# Side-chain replacements in a nanobody against a PTS EIIB domain

The target is a PTS EIIB type-3 domain-containing protein from Coriobacteriales, and the sequence shown may be one domain of it.

Target sequence: MKKVVVCCTMSVTSSLLVIKMREIIEQRGLDIDIEALPASDAVNEISNADLIMLAPMVSDAKEAFEGAGAKKVVVITSDNYLNYRASDVLDQAVLALDE

The binder is a nanobody (VHH) of 126 residues.

Starting sequence: EVQLVESGGGLVQPGGSLRLSCAASGFTFGSVDVIHWVRRAPGKGEELVARLLLRGGATYYADSVKGRFTISADISKNTAYLQMNSLRVEDTAVYYCARLALYFDGYYFTGYSKHWGQGTLVTVSS

In silico complex, binder last:
Amino acid sequence: MKKVVVCCTMSVTSSLLVIKMREIIEQRGLDIDIEALPASDAVNEISNADLIMLAPMVSDAKEAFEGAGAKKVVVITSDNYLNYRASDVLDQAVLALDE
Amino acid sequence: EVQLVESGGGLVQPGGSLRLSCAASGFTFGSVDVIHWVRRAPGKGEELVARLLLRGGATYYADSVKGRFTISADISKNTAYLQMNSLRVEDTAVYYCARLALYFDGYYFTGYSKHWGQGTLVTVSS
Repeated sequence: MKKVVVCCTMSVTSSLLVIKMREIIEQRGLDIDIEALPASDAVNEISNADLIMLAPMVSDAKEAFEGAGAKKVVVITSDNYLNYRASDVLDQAVLALDE
Repeated sequence: EVQLVESGGGLVQPGGSLRLSCAASGFTFGSVDVIHWVRRAPGKGEELVARLLLRGGATYYADSVKGRFTISADISKNTAYLQMNSLRVEDTAVYYCARLALYFDGYYFTGYSKHWGQGTLVTVSS
């Protein structure tokens, strides 16, 4: 089971995006556990998460999360995030997890 | 003033041991802090040797030092350590302690800071 954390500001956009991603994860039979967390809670998951995906408004935290030991950190593009492109964001996640 | 002062370097023969210390002042090590040991060998770039995330205690070690080096911290003494065993000539370098602190306002990330010590020289030679 791979663990993915989407780091966000707890907006409705982030919650809906993650719900849609979970649906696709189930449909594809992927062994991925995904959740949305605010930055302060996401720090608690740095050692446990296989991937941290930053919402675009939290992108300035990338260097800090990498420096704190996050295994992998990627930033979701504004276009994918704002338009709820859950399949594209999940594809990004799968690619990062395989690196 | 935030300061990190490394000590414990010196000349040691291959196979020997040293314990490096990183004494902090101007702040107290806490759960938001990430401690790094970084080394710079003559004519070479920086290499991250070890990292300790104080929240949760997770550690990282470079492959070149795994099994030989141990990072730790004693919060009551406000000091971080690097125990170096089975030293090799290629471990010769200036060793730096570094601190990364992450800042939050409630749930929101507001920034980070980095602080470096002056370094302590470790020479491994016959």

The site lies mainly on two helical stretches of the target, A39 to S47 and D60 to A68. Numbering is sequential along each chain and follows no antibody scheme. All structures and binding effects here are computed estimates that experiments would have to confirm.

Each round makes replacements in the template, meaning the best design so far. Target residues are always labelled as such, and all others belong to the binder.

## Round 1: K114A

Does K114A improve binding to the target?

Prediction: No, it makes binding much worse. K114 in CDR3 forms a salt bridge with target E63. Alanine has neither the charge nor the reach for this pairing, which probably explains why the variant cannot be placed reliably on the target.

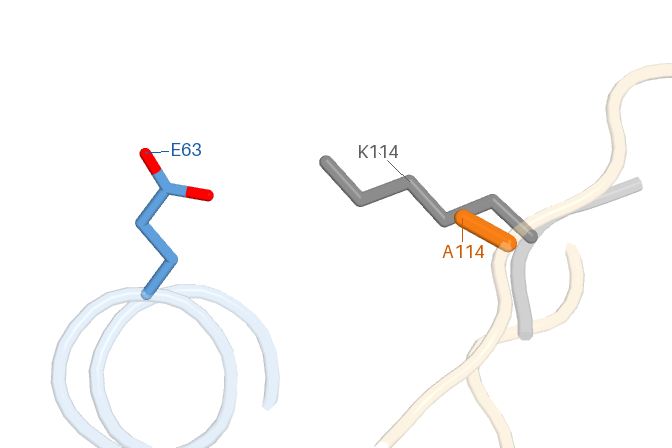
K114A beside target E63, with the old side chain gray, the new one orange and target residues blue, as in all close-ups. Dashes in these pictures mark polar contacts in a single prediction; a bond that most other predictions lack is treated as absent in the text.

## Round 2: L102G

Claim: the L102G variant is a better binder than the template. Agree or disagree?

Prediction: Disagree; it binds far worse. L102 in CDR3 rests against target A64, whereas the glycine variant has no dependable bound structure. Glycine removes a nonpolar contact and may also loosen the loop.

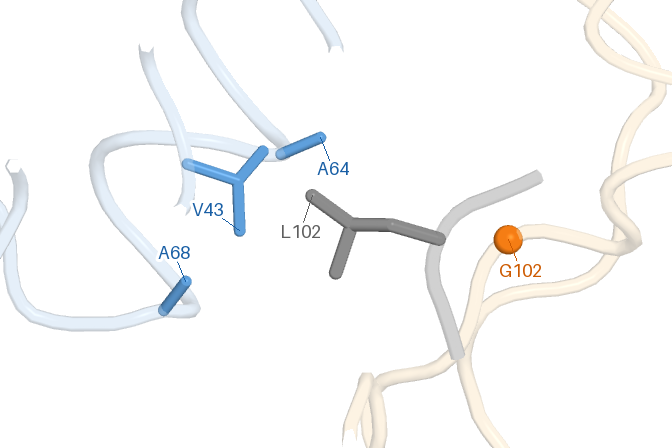
L102G overlaid on the template's pose, with target V43, A64 and A68.

## Round 3: L102F and Y107N

Should the variant with L102F and Y107N be considered a downgrade from the template?

Prediction: No, an upgrade, and it becomes the template. Where leucine meets only target A64, F102 spans both helices, touching target V43, A64, F65 and A68. Also in CDR3, N107 keeps the contact with target P38 but loses the backbone hydrogen bonds to target A39 and S40, while F109 loses target A64. The larger ring plausibly fills a hydrophobic patch, though neither replacement is tested alone.

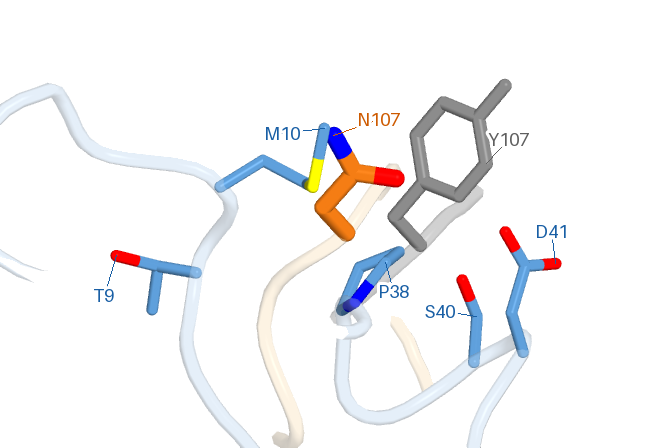
Y107N with target T9, M10, P38, S40 and D41.

## Round 4: G56T

Does G56T strengthen how the binder holds onto the target?

Prediction: Yes, it strengthens binding, and T56 is carried forward. G56 in CDR2 makes no lasting contact, but threonine lies against target N44, and neighbouring R55 gains target V43. A small side chain may both add contact surface and steady the loop.

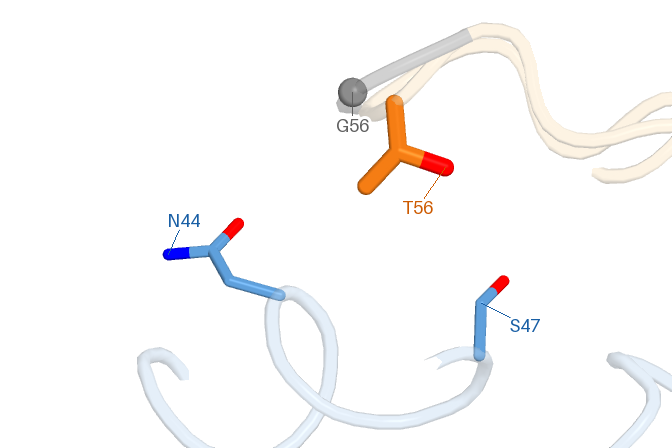
G56T with target N44 and S47.

## Round 5: L100Y and F109N

What's the verdict on L100Y with F109N?

Prediction: Unfavourable, with much weaker binding. In the template's CDR3, L100 touches target A64 and G67, and F109 covers target D60 and A61. No convincing complex emerges for the variant. Crowding at 100 or loss of the ring at 109 could be responsible.

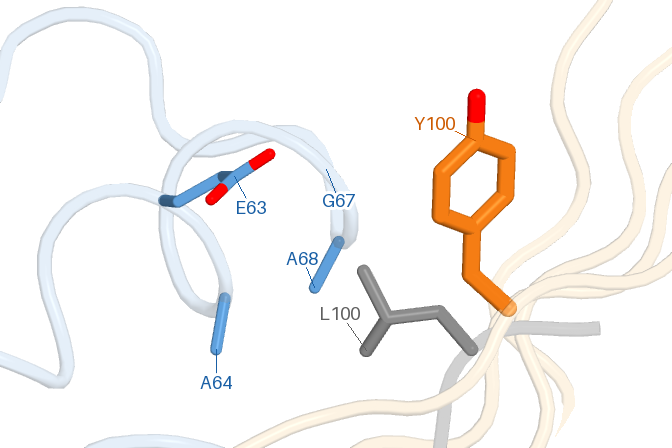
L100Y with target E63, A64, G67 and A68.

## Round 6: R55L and L100W

Would R55L with L100W improve, impair or maintain binding?

Prediction: It likely impairs binding severely. R55 hydrogen-bonds to the backbone of target S40 and leans on target V43 and N44. A leucine side chain cannot make that bond, and tryptophan may be too bulky where L100 meets target A64 and G67. The variant's placement is uncertain, and the two effects cannot be separated.

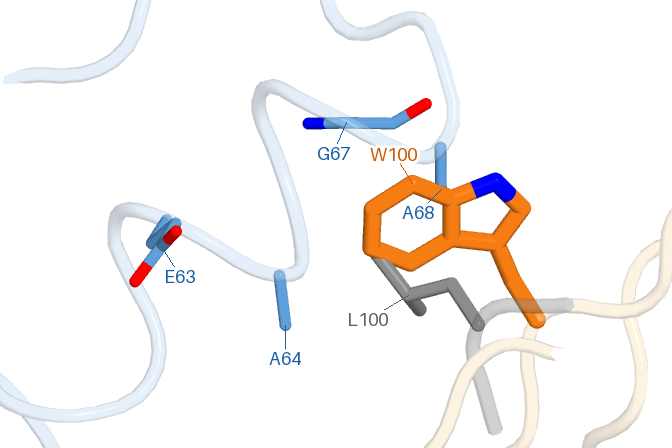
L100W with target E63, A64, G67 and A68.

## Round 7: F102P and F109L

Do F102P and F109L together improve binding to the target?

Prediction: No, they make binding far worse, leaving no trustworthy bound arrangement. CDR3 gives up two rings, one bridging the target helices and one lying over target D60 and A61. Proline could also distort the loop's backbone.

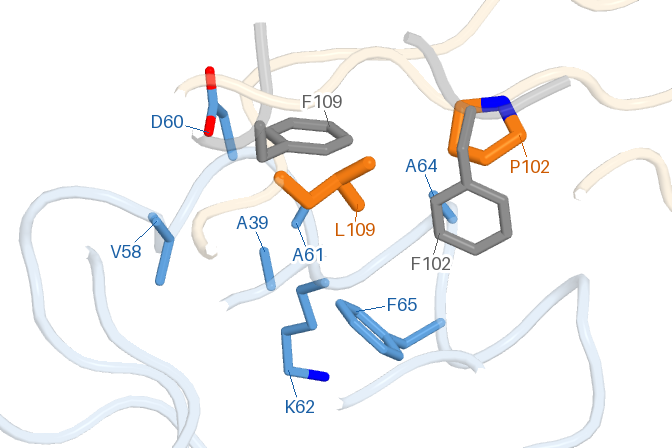
F102P and F109L overlaid on the template's pose, with target A39, V58, D60, A61, A64 and F65.

## Round 8: F109L

Claim: F109L alone gives a better binder than the template. Agree or disagree?

Prediction: Disagree; it binds far worse. F109 lies over target D60 and A61, and with leucine there the complex is poorly defined even though F102 is intact. Leucine is also hydrophobic, so the ring's size or flat face seems to matter.

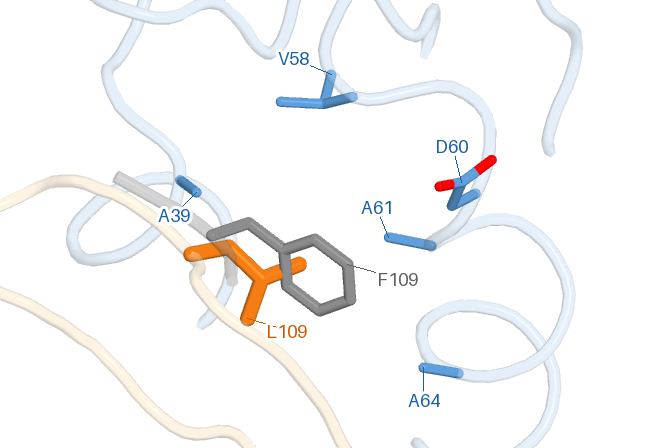
F109L with target A39, V58, D60, A61 and A64.

## Round 9: T56I and F109Y

Is the variant with T56I and F109Y a downgrade from the template?

Prediction: Yes, a downgrade. Y109 retains target D60 and A61 and adds target V58. I56 trades threonine's steady contact with target N44 for glancing ones with target N44 and S47. Isoleucine may suit these polar neighbours poorly, or tyrosine's hydroxyl may be costly to bury.

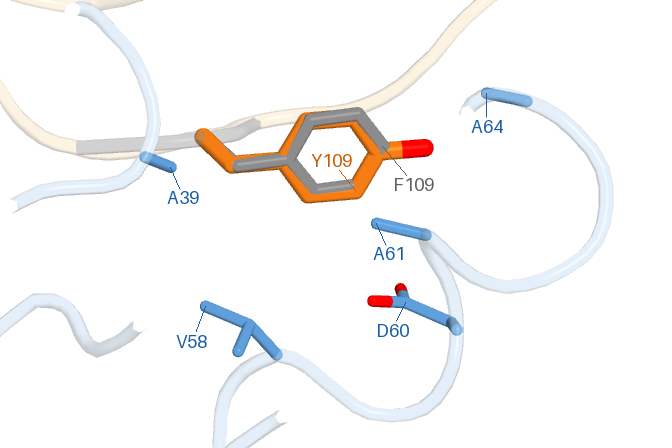
F109Y with target A39, V58, D60, A61 and A64.

## Round 10: R55T

Does R55T strengthen the binder's hold on the target?

Prediction: No, binding gets weaker. Threonine hydrogen-bonds to target N44, and L100 gains target A68. However, arginine's bond to the target S40 backbone and its packing against target V43 and N44 disappear, suggesting that reach matters here.

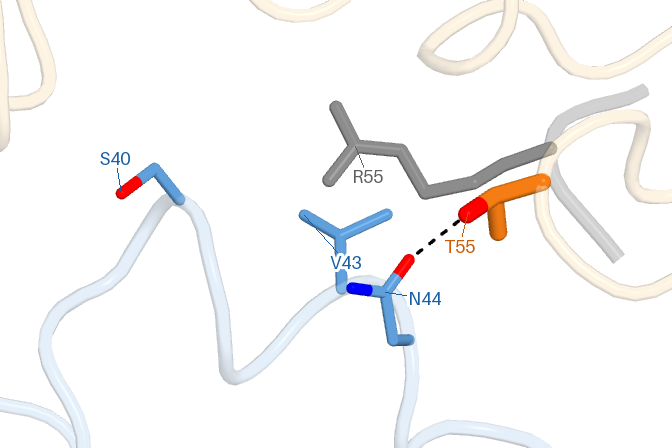
R55T with target S40, V43 and N44.

## Round 11: G106Y

What's the verdict on G106Y?

Prediction: Unfavourable, with weaker binding. G106 in CDR3 grazes target S40, while tyrosine finds no steady partner. Elsewhere, R51 gains a hydrogen bond to the target A68 backbone, L100 reaches target A68 and F109 regains target A64. The contacts do not explain the decline, though the loop may need glycine's flexibility.

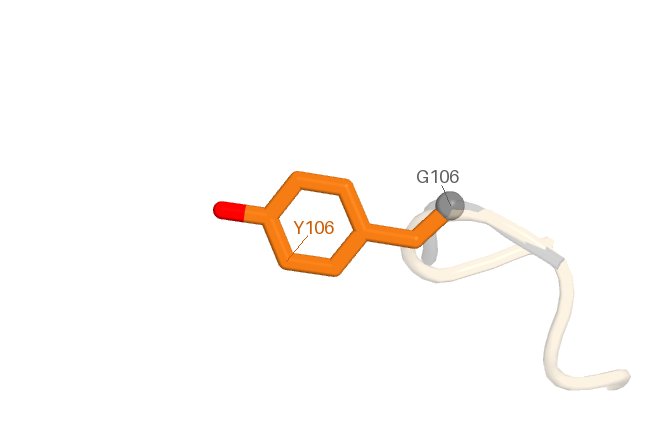
G106Y, with no target residue near enough to be drawn.

## Round 12: L53I and L100I

Would L53I with L100I improve, impair or maintain binding?

Prediction: It likely impairs binding greatly. L53 in CDR2 contacts target I46, and L100 contacts target A64 and G67, but the variant has no clear docking position. Isoleucine is leucine's size and branches nearer the backbone, so at least one position appears sensitive to shape.

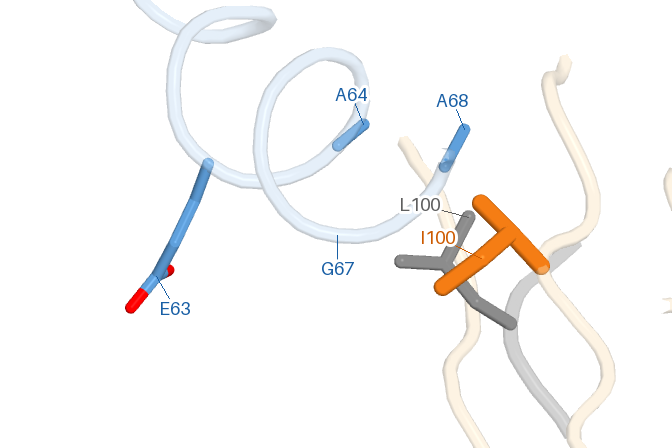
L100I with target E63, A64, G67 and A68.

## Round 13: F104P

Does F104P improve binding to the target?

Prediction: No, it makes binding much worse. F104 in CDR3 covers target A39, S40 and V43, and the proline variant yields no reliable complex. Either the missing ring or a constrained backbone could account for this.

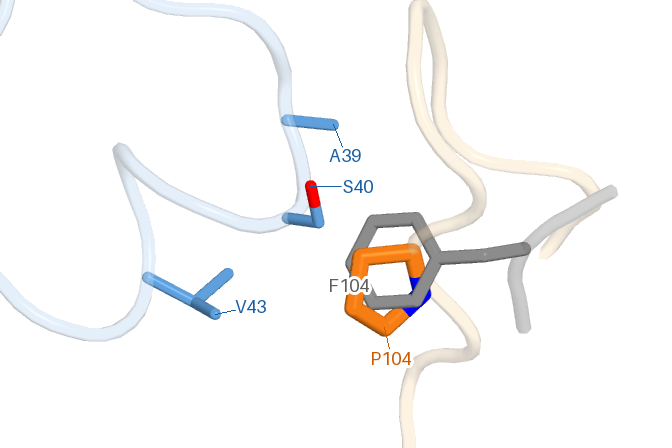
F104P with target A39, S40 and V43.

## Round 14: Y108F

Claim: the Y108F variant is a better binder than the template. Agree or disagree?

Prediction: Disagree; it binds worse. Both rings sit against target T9 at this CDR3 position, so the contacts offer no explanation. Only a hydroxyl is removed, which hints that polarity is useful here.

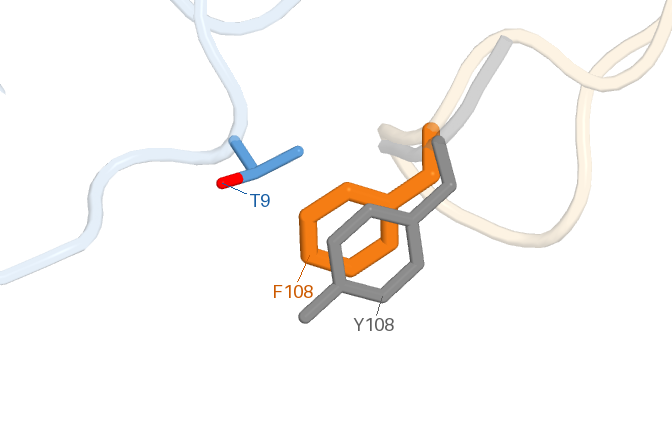
Y108F with target T9.

## Round 15: N107H and F109W

Should the variant with N107H and F109W count as a downgrade from the template?

Prediction: Yes, a large one, with no credible bound geometry. In the current template, N107 touches target P38 and hydrogen-bonds to target S40, while F109 meets target D60 and A61. Both new side chains are larger, and either might disturb the fit.

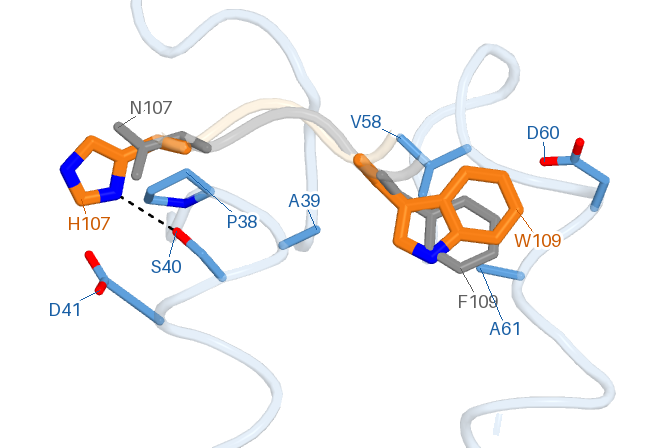
N107H and F109W with target P38, A39, S40, V58, D60 and A61.

## Round 16: K114D

Does K114D strengthen how the binder holds onto the target?

Prediction: No, binding gets far weaker, and the binder's position is unresolved. Aspartate puts a negative charge where lysine pairs with target E63. Repulsion may contribute, but K114A suggests that losing the salt bridge is damaging enough.

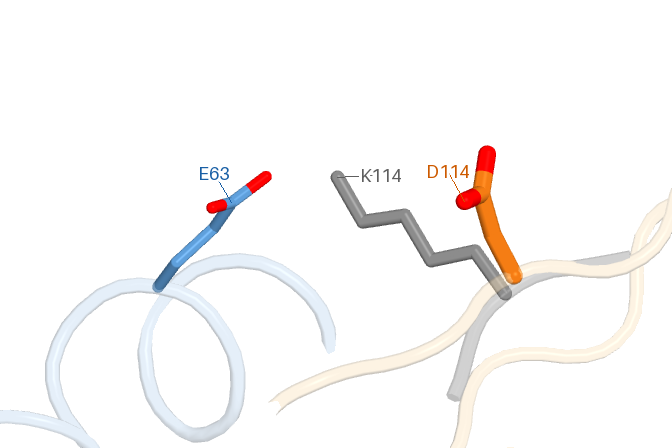
K114D overlaid on the template's pose, with target E63.

## Round 17: Y112K

What's the verdict on Y112K?

Prediction: Strongly unfavourable, with much weaker binding. Y112 in CDR3 hydrogen-bonds to target E63 and lies along target E63 and A64. Lysine could in principle pair with that glutamate, yet no well-defined complex results. Charge apparently cannot substitute for the ring and its hydroxyl.

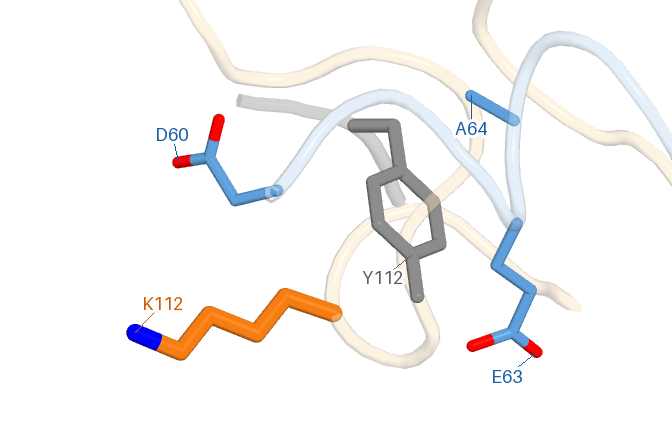
Y112K overlaid on the template's pose, with target D60, E63 and A64.

## Round 18: A58T

Would A58T improve, impair or maintain binding?

Prediction: It likely maintains binding, and the template keeps A58. In CDR2, threonine turns alanine's light touch on target S47 into a fuller contact, and N107 gains a backbone hydrogen bond with target S40. These additions bring no evident benefit, for reasons the contacts leave open.

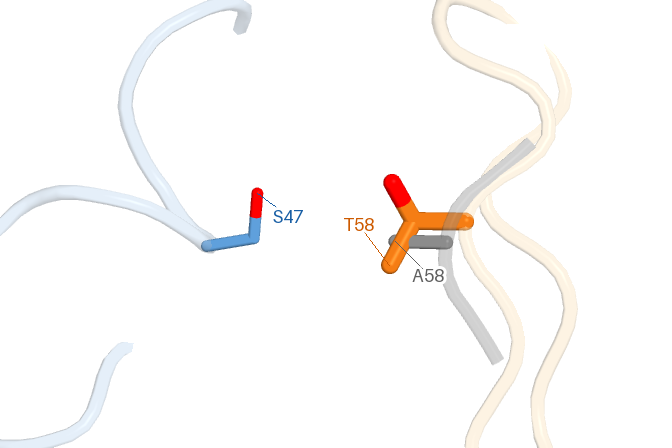
A58T with target S47.

## Round 19: Y108N

Does Y108N improve binding to the target?

Prediction: Yes, and N108 joins the template. Asparagine only brushes target T9, where tyrosine sits firmly, and F104 loses target V43. However, N107 gains backbone hydrogen bonds with target A39 and S40. A smaller polar residue may let the loop settle against the target backbone, and a preference for polarity would also fit Y108F.

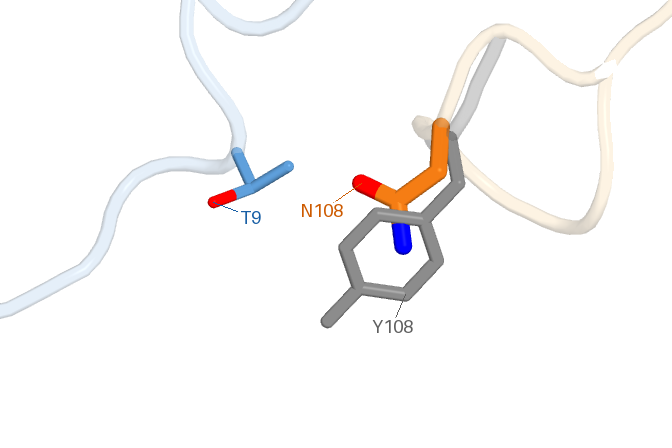
Y108N with target T9.

## The design with G56T, L102F, Y107N and Y108N

The best design overall carries these four replacements. It is predicted to bind far better than the start, with moderate confidence in its modelled interface.

Final sequence: EVQLVESGGGLVQPGGSLRLSCAASGFTFGSVDVIHWVRRAPGKGEELVARLLLRTGATYYADSVKGRFTISADISKNTAYLQMNSLRVEDTAVYYCARLAFYFDGNNFTGYSKHWGQGTLVTVSS

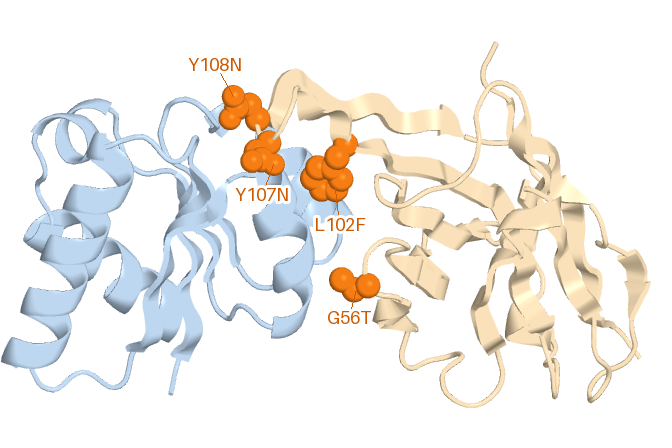
The whole final complex, with the target pale blue, the binder pale orange and side chains that differ from the start as orange spheres.

## What this target wants from a binder

The predictions favour a CDR3 that lays hydrophobic side chains across the target helices. F102 bridges them, F104 covers target A39 and S40, F109 covers target D60 and A61, and L100 meets target A64 and G67. Target E63 is best served by both a positive charge at 114 and tyrosine at 112. Glycine at 106 and small polar residues at 107 and 108 accompany backbone pairing with target A39 and S40.

In CDR2, the predictions favour the long, hydrogen-bonding R55 and the small, polar T56 beside target N44, with L53 against target I46. V34, H36 and R51 contact target G67 or A68 but are never varied.

The computed results argue against removing the positive charge at 114, losing the rings at 102, 104, 109 or 112, shortening R55, adding bulk at 106, or placing phenylalanine at 108. Replacing L100 also looks risky, although that evidence comes only from paired replacements.